Scientist: The target is a DUF6916 domain-containing protein from Nitrospirillum amazonense.

Target sequence: MLGELKAEHFLPLIDQDFTVTYPDYQETLKLYEIEHGKKSVAPGRFRDPFSLFFNGSDPERVLNQQIHPVTHPTLGTLEIFLVPLGRNENGTFYYQAVFS

Starting minibinder: MLTLVQRLLLFAYRREGVTIEEVARLLGADEADVARVAEEYAEDESIEELALLFDRVVEAGEVTDPEERAELTELIAGYINSAR

Predicted starting complex, target first:
Amino acid sequence: MLGELKAEHFLPLIDQDFTVTYPDYQETLKLYEIEHGKKSVAPGRFRDPFSLFFNGSDPERVLNQQIHPVTHPTLGTLEIFLVPLGRNENGTFYYQAVFS
Amino acid sequence: MLTLVQRLLLFAYRREGVTIEEVARLLGADEADVARVAEEYAEDESIEELALLFDRVVEAGEVTDPEERAELTELIAGYINSAR
Repeated sequence: MLGELKAEHFLPLIDQDFTVTYPDYQETLKLYEIEHGKKSVAPGRFRDPFSLFFNGSDPERVLNQQIHPVTHPTLGTLEIFLVPLGRNENGTFYYQAVFS
Repeated sequence: MLTLVQRLLLFAYRREGVTIEEVARLLGADEADVARVAEEYAEDESIEELALLFDRVVEAGEVTDPEERAELTELIAGYINSAR
């Protein structure tokens, strides 16, 4: 369950590839940073907040800000809301997934 | 009357069980206005509807300050990934 994952589940996966797959498109996301939350505390929080940061591999197509099927061999497929943050110097995009 | 941003936050806070009084205090809004808008939304609004409302807020350009936009994004994205 996505809501049961903690930052420690992703720590061993830093620098590994995650895949977003659609029938006619695939993007590879490399997890490069995990950040523990510094944001305003919202009422009703269920776990310690953290963020995952991913580098994409495709400089020509950005993943929209929406829920995506993100797959890793260890975790299976997770339905993760990804936020595109901007473009890297090499033209690829980077993304944030917030968990709180 | 509540702005789109305030409606988005009301939607998210109510899903987490925050009382109308507390929502009004958090938003800096009139409690009667918050209560009225809360009646417009079903109590069991889906997470997909929250994500769509968030897209509308971004597209409407109601939050122009980059820091405020980032904070709103973190709050709402976190709720979306945490709703289980």

Colleague: All structures and binding outcomes here are computed predictions, not measurements.

Scientist: What do D55N and E59Q do to the binder?

Colleague: They are predicted to be advantageous, and this variant becomes the working design. The start has no reliable pose, but now Asn55 in helix 4 hydrogen-bonds to the target's Gln65, including its backbone. An amide can donate to a backbone carbonyl where aspartate cannot, which may explain the gain. Gln59 makes no lasting contact, though it could still contribute.

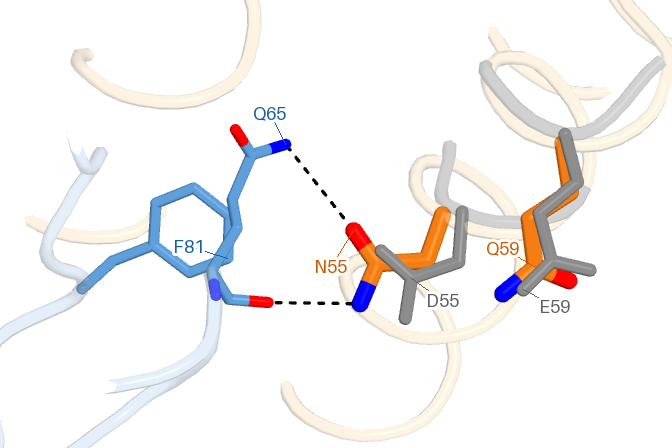
D55N and E59Q near the target's Gln65 and Phe81, with old side chains gray, new ones orange and target residues blue. Only one of the repeated predictions is pictured each time, with dashes for its possible hydrogen bonds; the text goes by what most predictions agree on, which may be fewer bonds.

Scientist: How about Y13R, E16Y and R84H?

Colleague: Predicted binding is weaker, and the pose becomes uncertain. In the working design, Tyr13 and Glu16 of helix 1 rest against the target's Pro43, while the terminal Arg84 reaches the target's Gly3, Ile67 and Glu79. Disturbing either patch could be responsible.

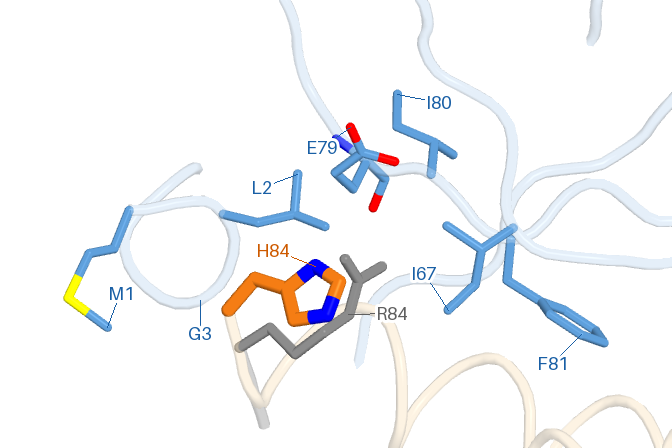
R84H with the target's Gly3, Ile67 and Glu79.

Scientist: And L75N, Y79E and S82K?

Colleague: These are computed to be highly unfavorable, leaving no dependable pose. In helix 5, Leu75 and Tyr79 lie against the target's Ala42 and Phe46, so polar replacements probably sacrifice hydrophobic packing. Ser82 hydrogen-bonds to the target's Arg47 and Ser100 backbone, and lysine could be repelled by that arginine.

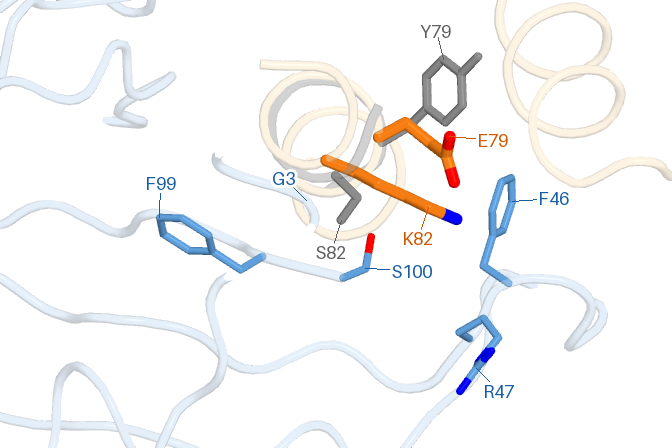
S82K and Y79E with the target's Phe46, Arg47 and Ser100.

Scientist: What happens with Y13V, I80Y and S82H?

Colleague: The predicted effect is negative, with no clear placement. The binder's Ile80 nestles against the target's Ile67 and Phe81, where tyrosine may be too large. Valine also offers the target's Pro43 less surface, and histidine may not reproduce Ser82's hydrogen bonds.

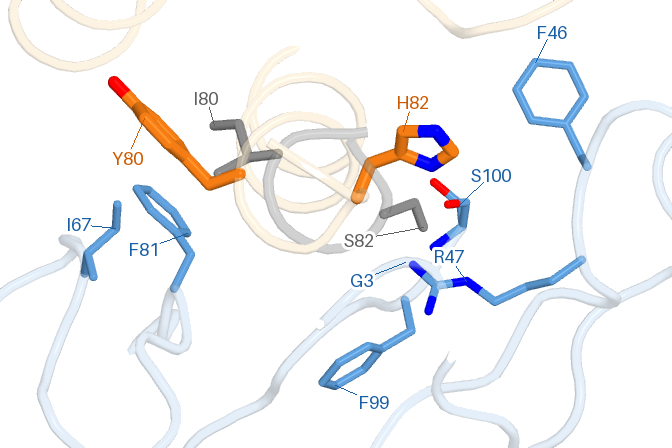
S82H and I80Y with the target's Arg47, Ile67, Phe81 and Ser100.

Scientist: Suppose we take F54E, E74Y and N81D?

Colleague: They are expected to hurt badly, and the pose is unresolved. The binder's Asn81 hydrogen-bonds to the backbone of the target's Phe81 and Val98, and aspartate lacks its side-chain donor. Replacing Phe54 also brings charge near that target phenylalanine. Glu74 only grazes the target, but none of the substitutions is isolated.

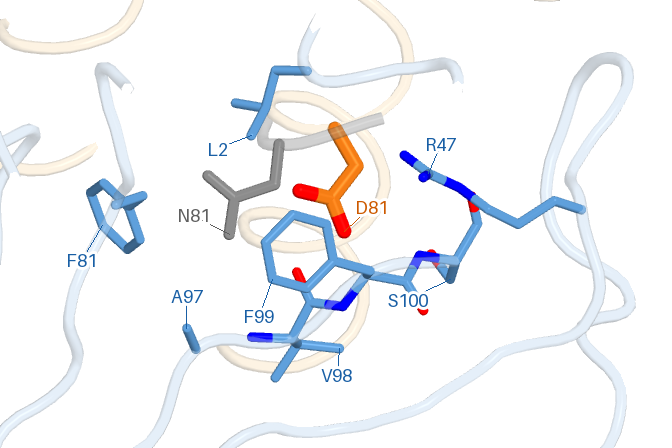
N81D, overlaid on the earlier pose, with the target's Phe81, Val98 and Phe99.

Scientist: What about F11H with S82N?

Colleague: That pair is predicted to be damaging, with no trustworthy pose. The binder's Phe11 has no regular target contact, so histidine might disturb the binder's own packing. Alternatively, asparagine might alter Ser82's bonds to the target's Arg47 and Ser100.

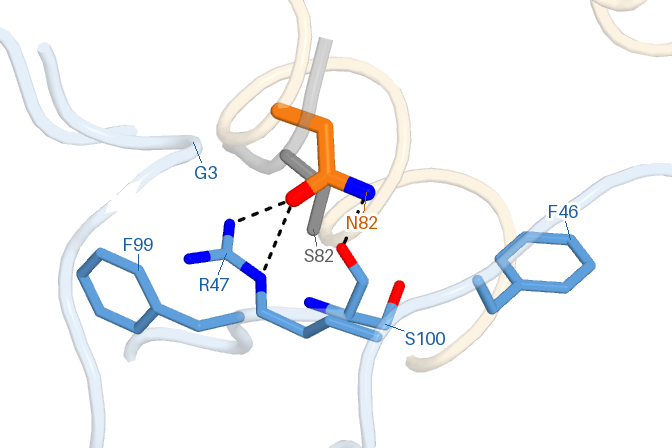
S82N with the target's Arg47 and Ser100.

Scientist: And F54Y with E74S?

Colleague: The computed effect is unfavorable, and the binder's placement is again doubtful. Its Phe54 touches the target's Phe81, where an added hydroxyl might fit poorly. Glu74 merely brushes the target's Gln96 and Val98, although serine could make helix 5 less stable.

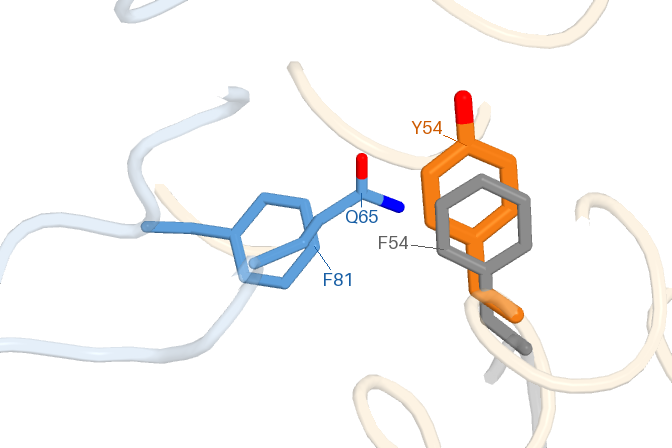
F54Y with the target's Gln65 and Phe81.

Scientist: How do N55Q and S82D fare?

Colleague: Predicted binding is much weaker, without a settled pose. Glutamine extends the binder's amide at 55, perhaps overshooting the target's Gln65. Aspartate at 82 might seem suited to the target's Arg47, but it also lies near the target's terminal Ser100, whose carboxylate could repel it.

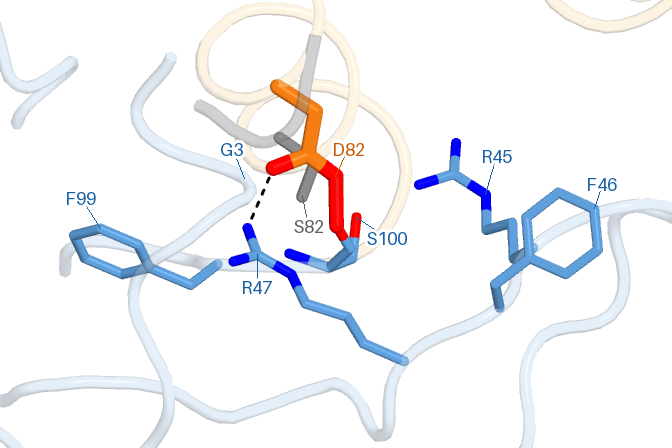
S82D with the target's Arg47 and Ser100.

Scientist: What of R15K, F54L and S82N?

Colleague: They are predicted to be highly advantageous, giving a new working design. Asn82 retains serine's hydrogen bonds to the target's Arg47 and Ser100 and adds packing against Ser100. Neither Lys15 nor Leu54 holds a target contact. With the Phe54 ring gone, the binder's Asn55 meets the target's Phe81, Gln59 meets its Gln65, and Ala12 meets its Pro43, while Ala51, Leu75 and Arg84 each give up a contact. This resettling may be the benefit. It also suggests that F11H caused the earlier setback with S82N, though context could matter.

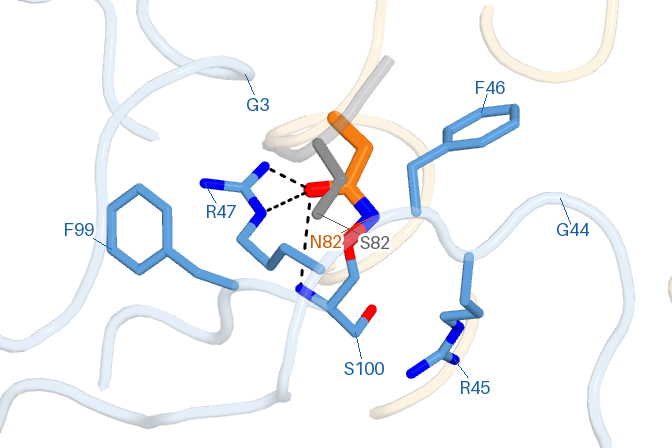
S82N with the target's Arg45, Arg47 and Ser100.

Scientist: What follows from T3S and I20L?

Colleague: The predicted effect is strongly negative. Neither binder position, in the opening loop or helix 2, engages the target before or after. The binder's Arg84 even gains contacts with the target's Leu2 and Ile67, so the contacts don't explain this result.

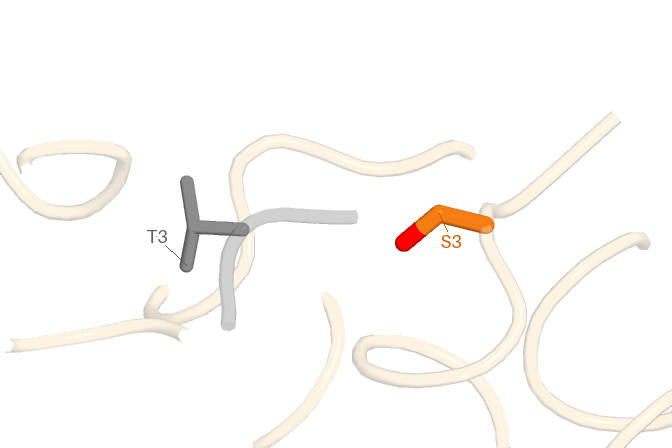
T3S, with the old binder overlaid on the new pose and no target residue close enough to draw.

Scientist: And T3S with D44F?

Colleague: This pair is expected to help, and both enter the working design. Again, these binder loop positions stay off the target. Arg84 gains the same contacts, while Asn82 loses its bond to the target's Ser100 backbone. Those gains also appear in the previous variant, so the cause remains unclear.

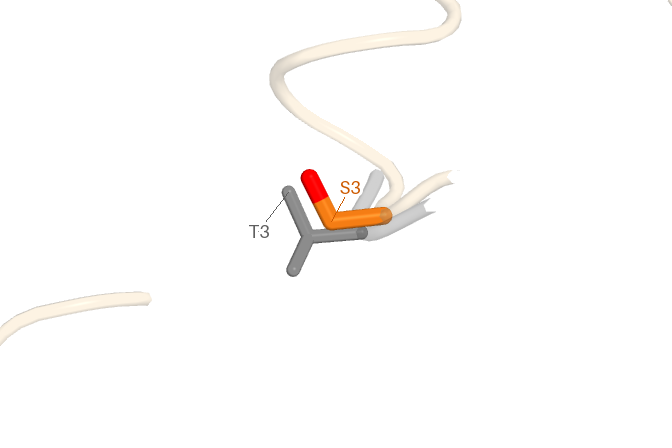
T3S, with no target residue close enough to draw.

Scientist: What do M1G, I20L and N81Q change?

Colleague: Predicted binding is stronger, and all three are carried forward. The binder's Gln81 hydrogen-bonds to the backbone of the target's Glu79 and Phe81, whereas asparagine bonded to Phe81 and Val98. It keeps packing on the target's Phe99, and the binder's Asn82 regains its Ser100 bond. The longer amide may suit this strand better, but Gly1 and Leu20, both away from the target, could contribute. Evidently I20L is not always a liability.

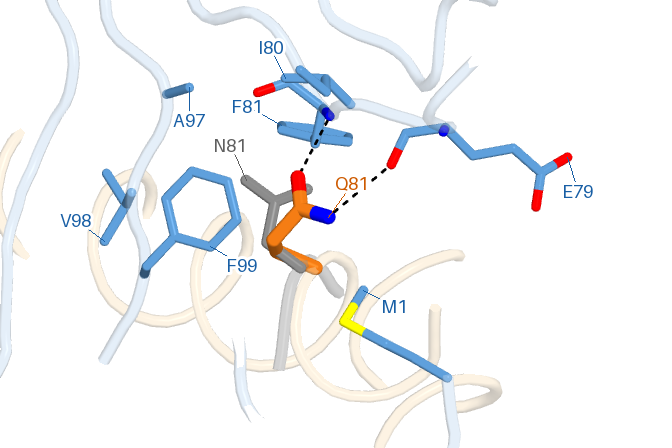
N81Q with the target's Glu79, Phe81, Val98 and Phe99.

Scientist: How about A12Y and E74Q?

Colleague: They are computed to be very unfavorable. Tyr12 extends alanine's contact with the target's Pro43 to Gly44, and Gln74 trades packing on the target's Val98 for a backbone hydrogen bond to its Ser100. The bulky ring might shift the binder, but the contacts alone don't account for the drop.

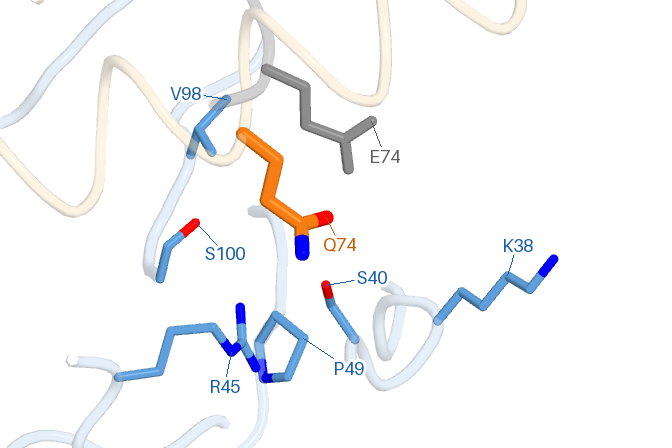
E74Q with the target's Arg45, Val98 and Ser100.

Scientist: And Q59D with R84K?

Colleague: These are predicted to be severely damaging. Arg84 forms a salt bridge with the target's Glu79, packs on its Ile67 and shares a backbone hydrogen bond with its Met1. Lys84 keeps none of these, despite having the same charge. The binder's Gln81 also swaps its two backbone partners for the target's Val98, and Ile80 leaves the target's Phe81. Asp59 adds a bond to the target's Gln65 backbone, so I suspect the lost arginine more.

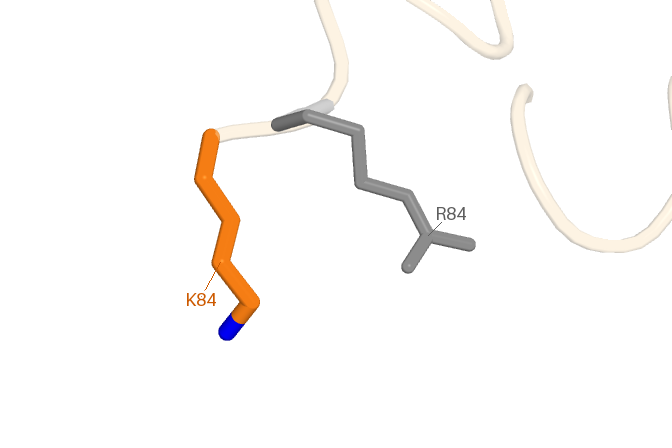
R84K, with the old binder overlaid on the new pose and no target residue close enough to draw.

Scientist: What about L75W and Q81W?

Colleague: Predicted binding is far weaker, and no credible pose emerges. The binder's Leu75 has no persistent target contact by now, but Gln81 bonds to the target's strand backbone. Tryptophan removes that amide and may crowd the site.

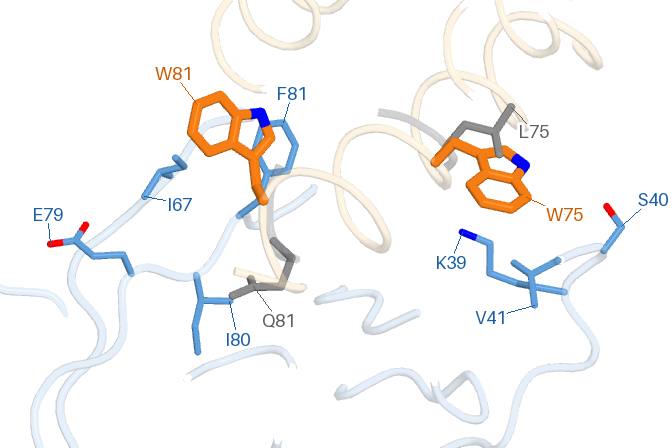
Q81W and L75W with the target's Val41, Glu79 and Phe81.

Scientist: How do Y13F, N55I and Q81L compare?

Colleague: They are expected to hurt greatly, leaving the pose undefined. Phenylalanine keeps a ring for the target's Pro43, but isoleucine and leucine cannot form side-chain hydrogen bonds. The binder's amides at 55 and 81 probably supply more than packing, despite the aromatic target residues nearby.

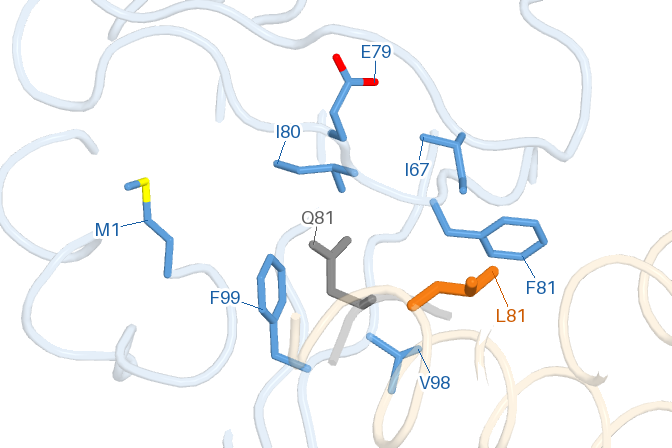
Q81L with the target's Glu79, Phe81 and Phe99.

Scientist: And Y13E with E16D?

Colleague: The predicted effect is sharply negative, with no convincing pose. Both original binder residues lean on the target's Pro43. Proline pairs well with aromatic rings, so losing tyrosine's face while shortening Glu16 plausibly undermines that patch.

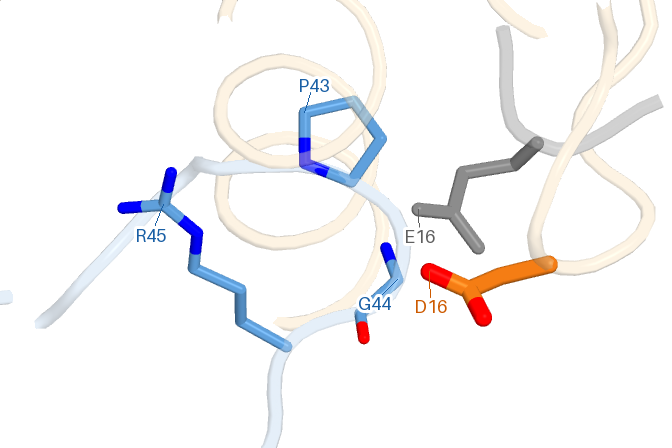
E16D, overlaid on the earlier pose, with the target's Pro43, Gly44 and Arg45.

Scientist: What happens with L9F, V58T and R84Y?

Colleague: They are predicted to be tolerated, with little change, and the working design stays as it is. Phe9 packs on the target's Ala42 and Pro43, where leucine only skims Pro43. Thr58, like valine, hardly reaches the target's Gln65. Tyr84 preserves packing on the target's Ile67 and Glu79 but loses the salt bridge and backbone bond. A broad side chain may suffice there, or Phe9 may offset a loss.

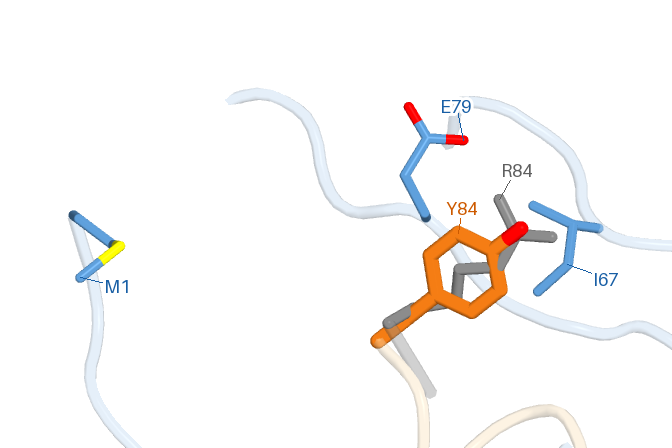
R84Y with the target's Met1, Ile67 and Glu79.

Scientist: Which design comes out best overall?

Colleague: The one carrying M1G, T3S, R15K, I20L, D44F, F54L, D55N, E59Q, N81Q and S82N. Its modelled interface is confident, and predicted binding is far stronger than at the start.

Final sequence: GLSLVQRLLLFAYRKEGVTLEEVARLLGADEADVARVAEEYAEFESIEELALLLNRVVQAGEVTDPEERAELTELIAGYIQNAR

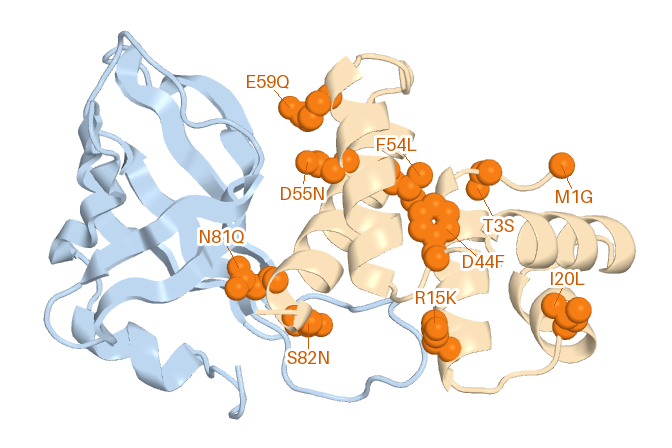
The whole final complex, with the target pale blue, the binder pale orange and side chains that differ from the start as orange spheres.

Scientist: So what does this target want from a binder?

Colleague: The predictions favor neutral amides at its hydrogen-bonding sites: binder Asn55 for the target's Gln65, with Gln59 packing alongside, Gln81 for the backbone of its Glu79 and Phe81, and Asn82 for its Ser100 backbone. Around these, the binder's Thr73, Glu74, Ala77 and Ile80 cover the hydrophobic strand residues Ile67, Phe81, Val83 and Val98. Binder position 84 seems to need a broad side chain against the target's Ile67 and Glu79, with arginine adding a salt bridge. In helix 1, small Ala12, aromatic Tyr13 and long Glu16 surround the target's Pro43.

The predictions disfavor variants with hydrophobic replacements at binder positions 55 and 81, charge at 81 or 82, extra bulk at 12 or 80, no ring at 13, or lysine at 84. These preferences are inferred from grouped substitutions, and positions away from the interface can also shift the predicted outcome.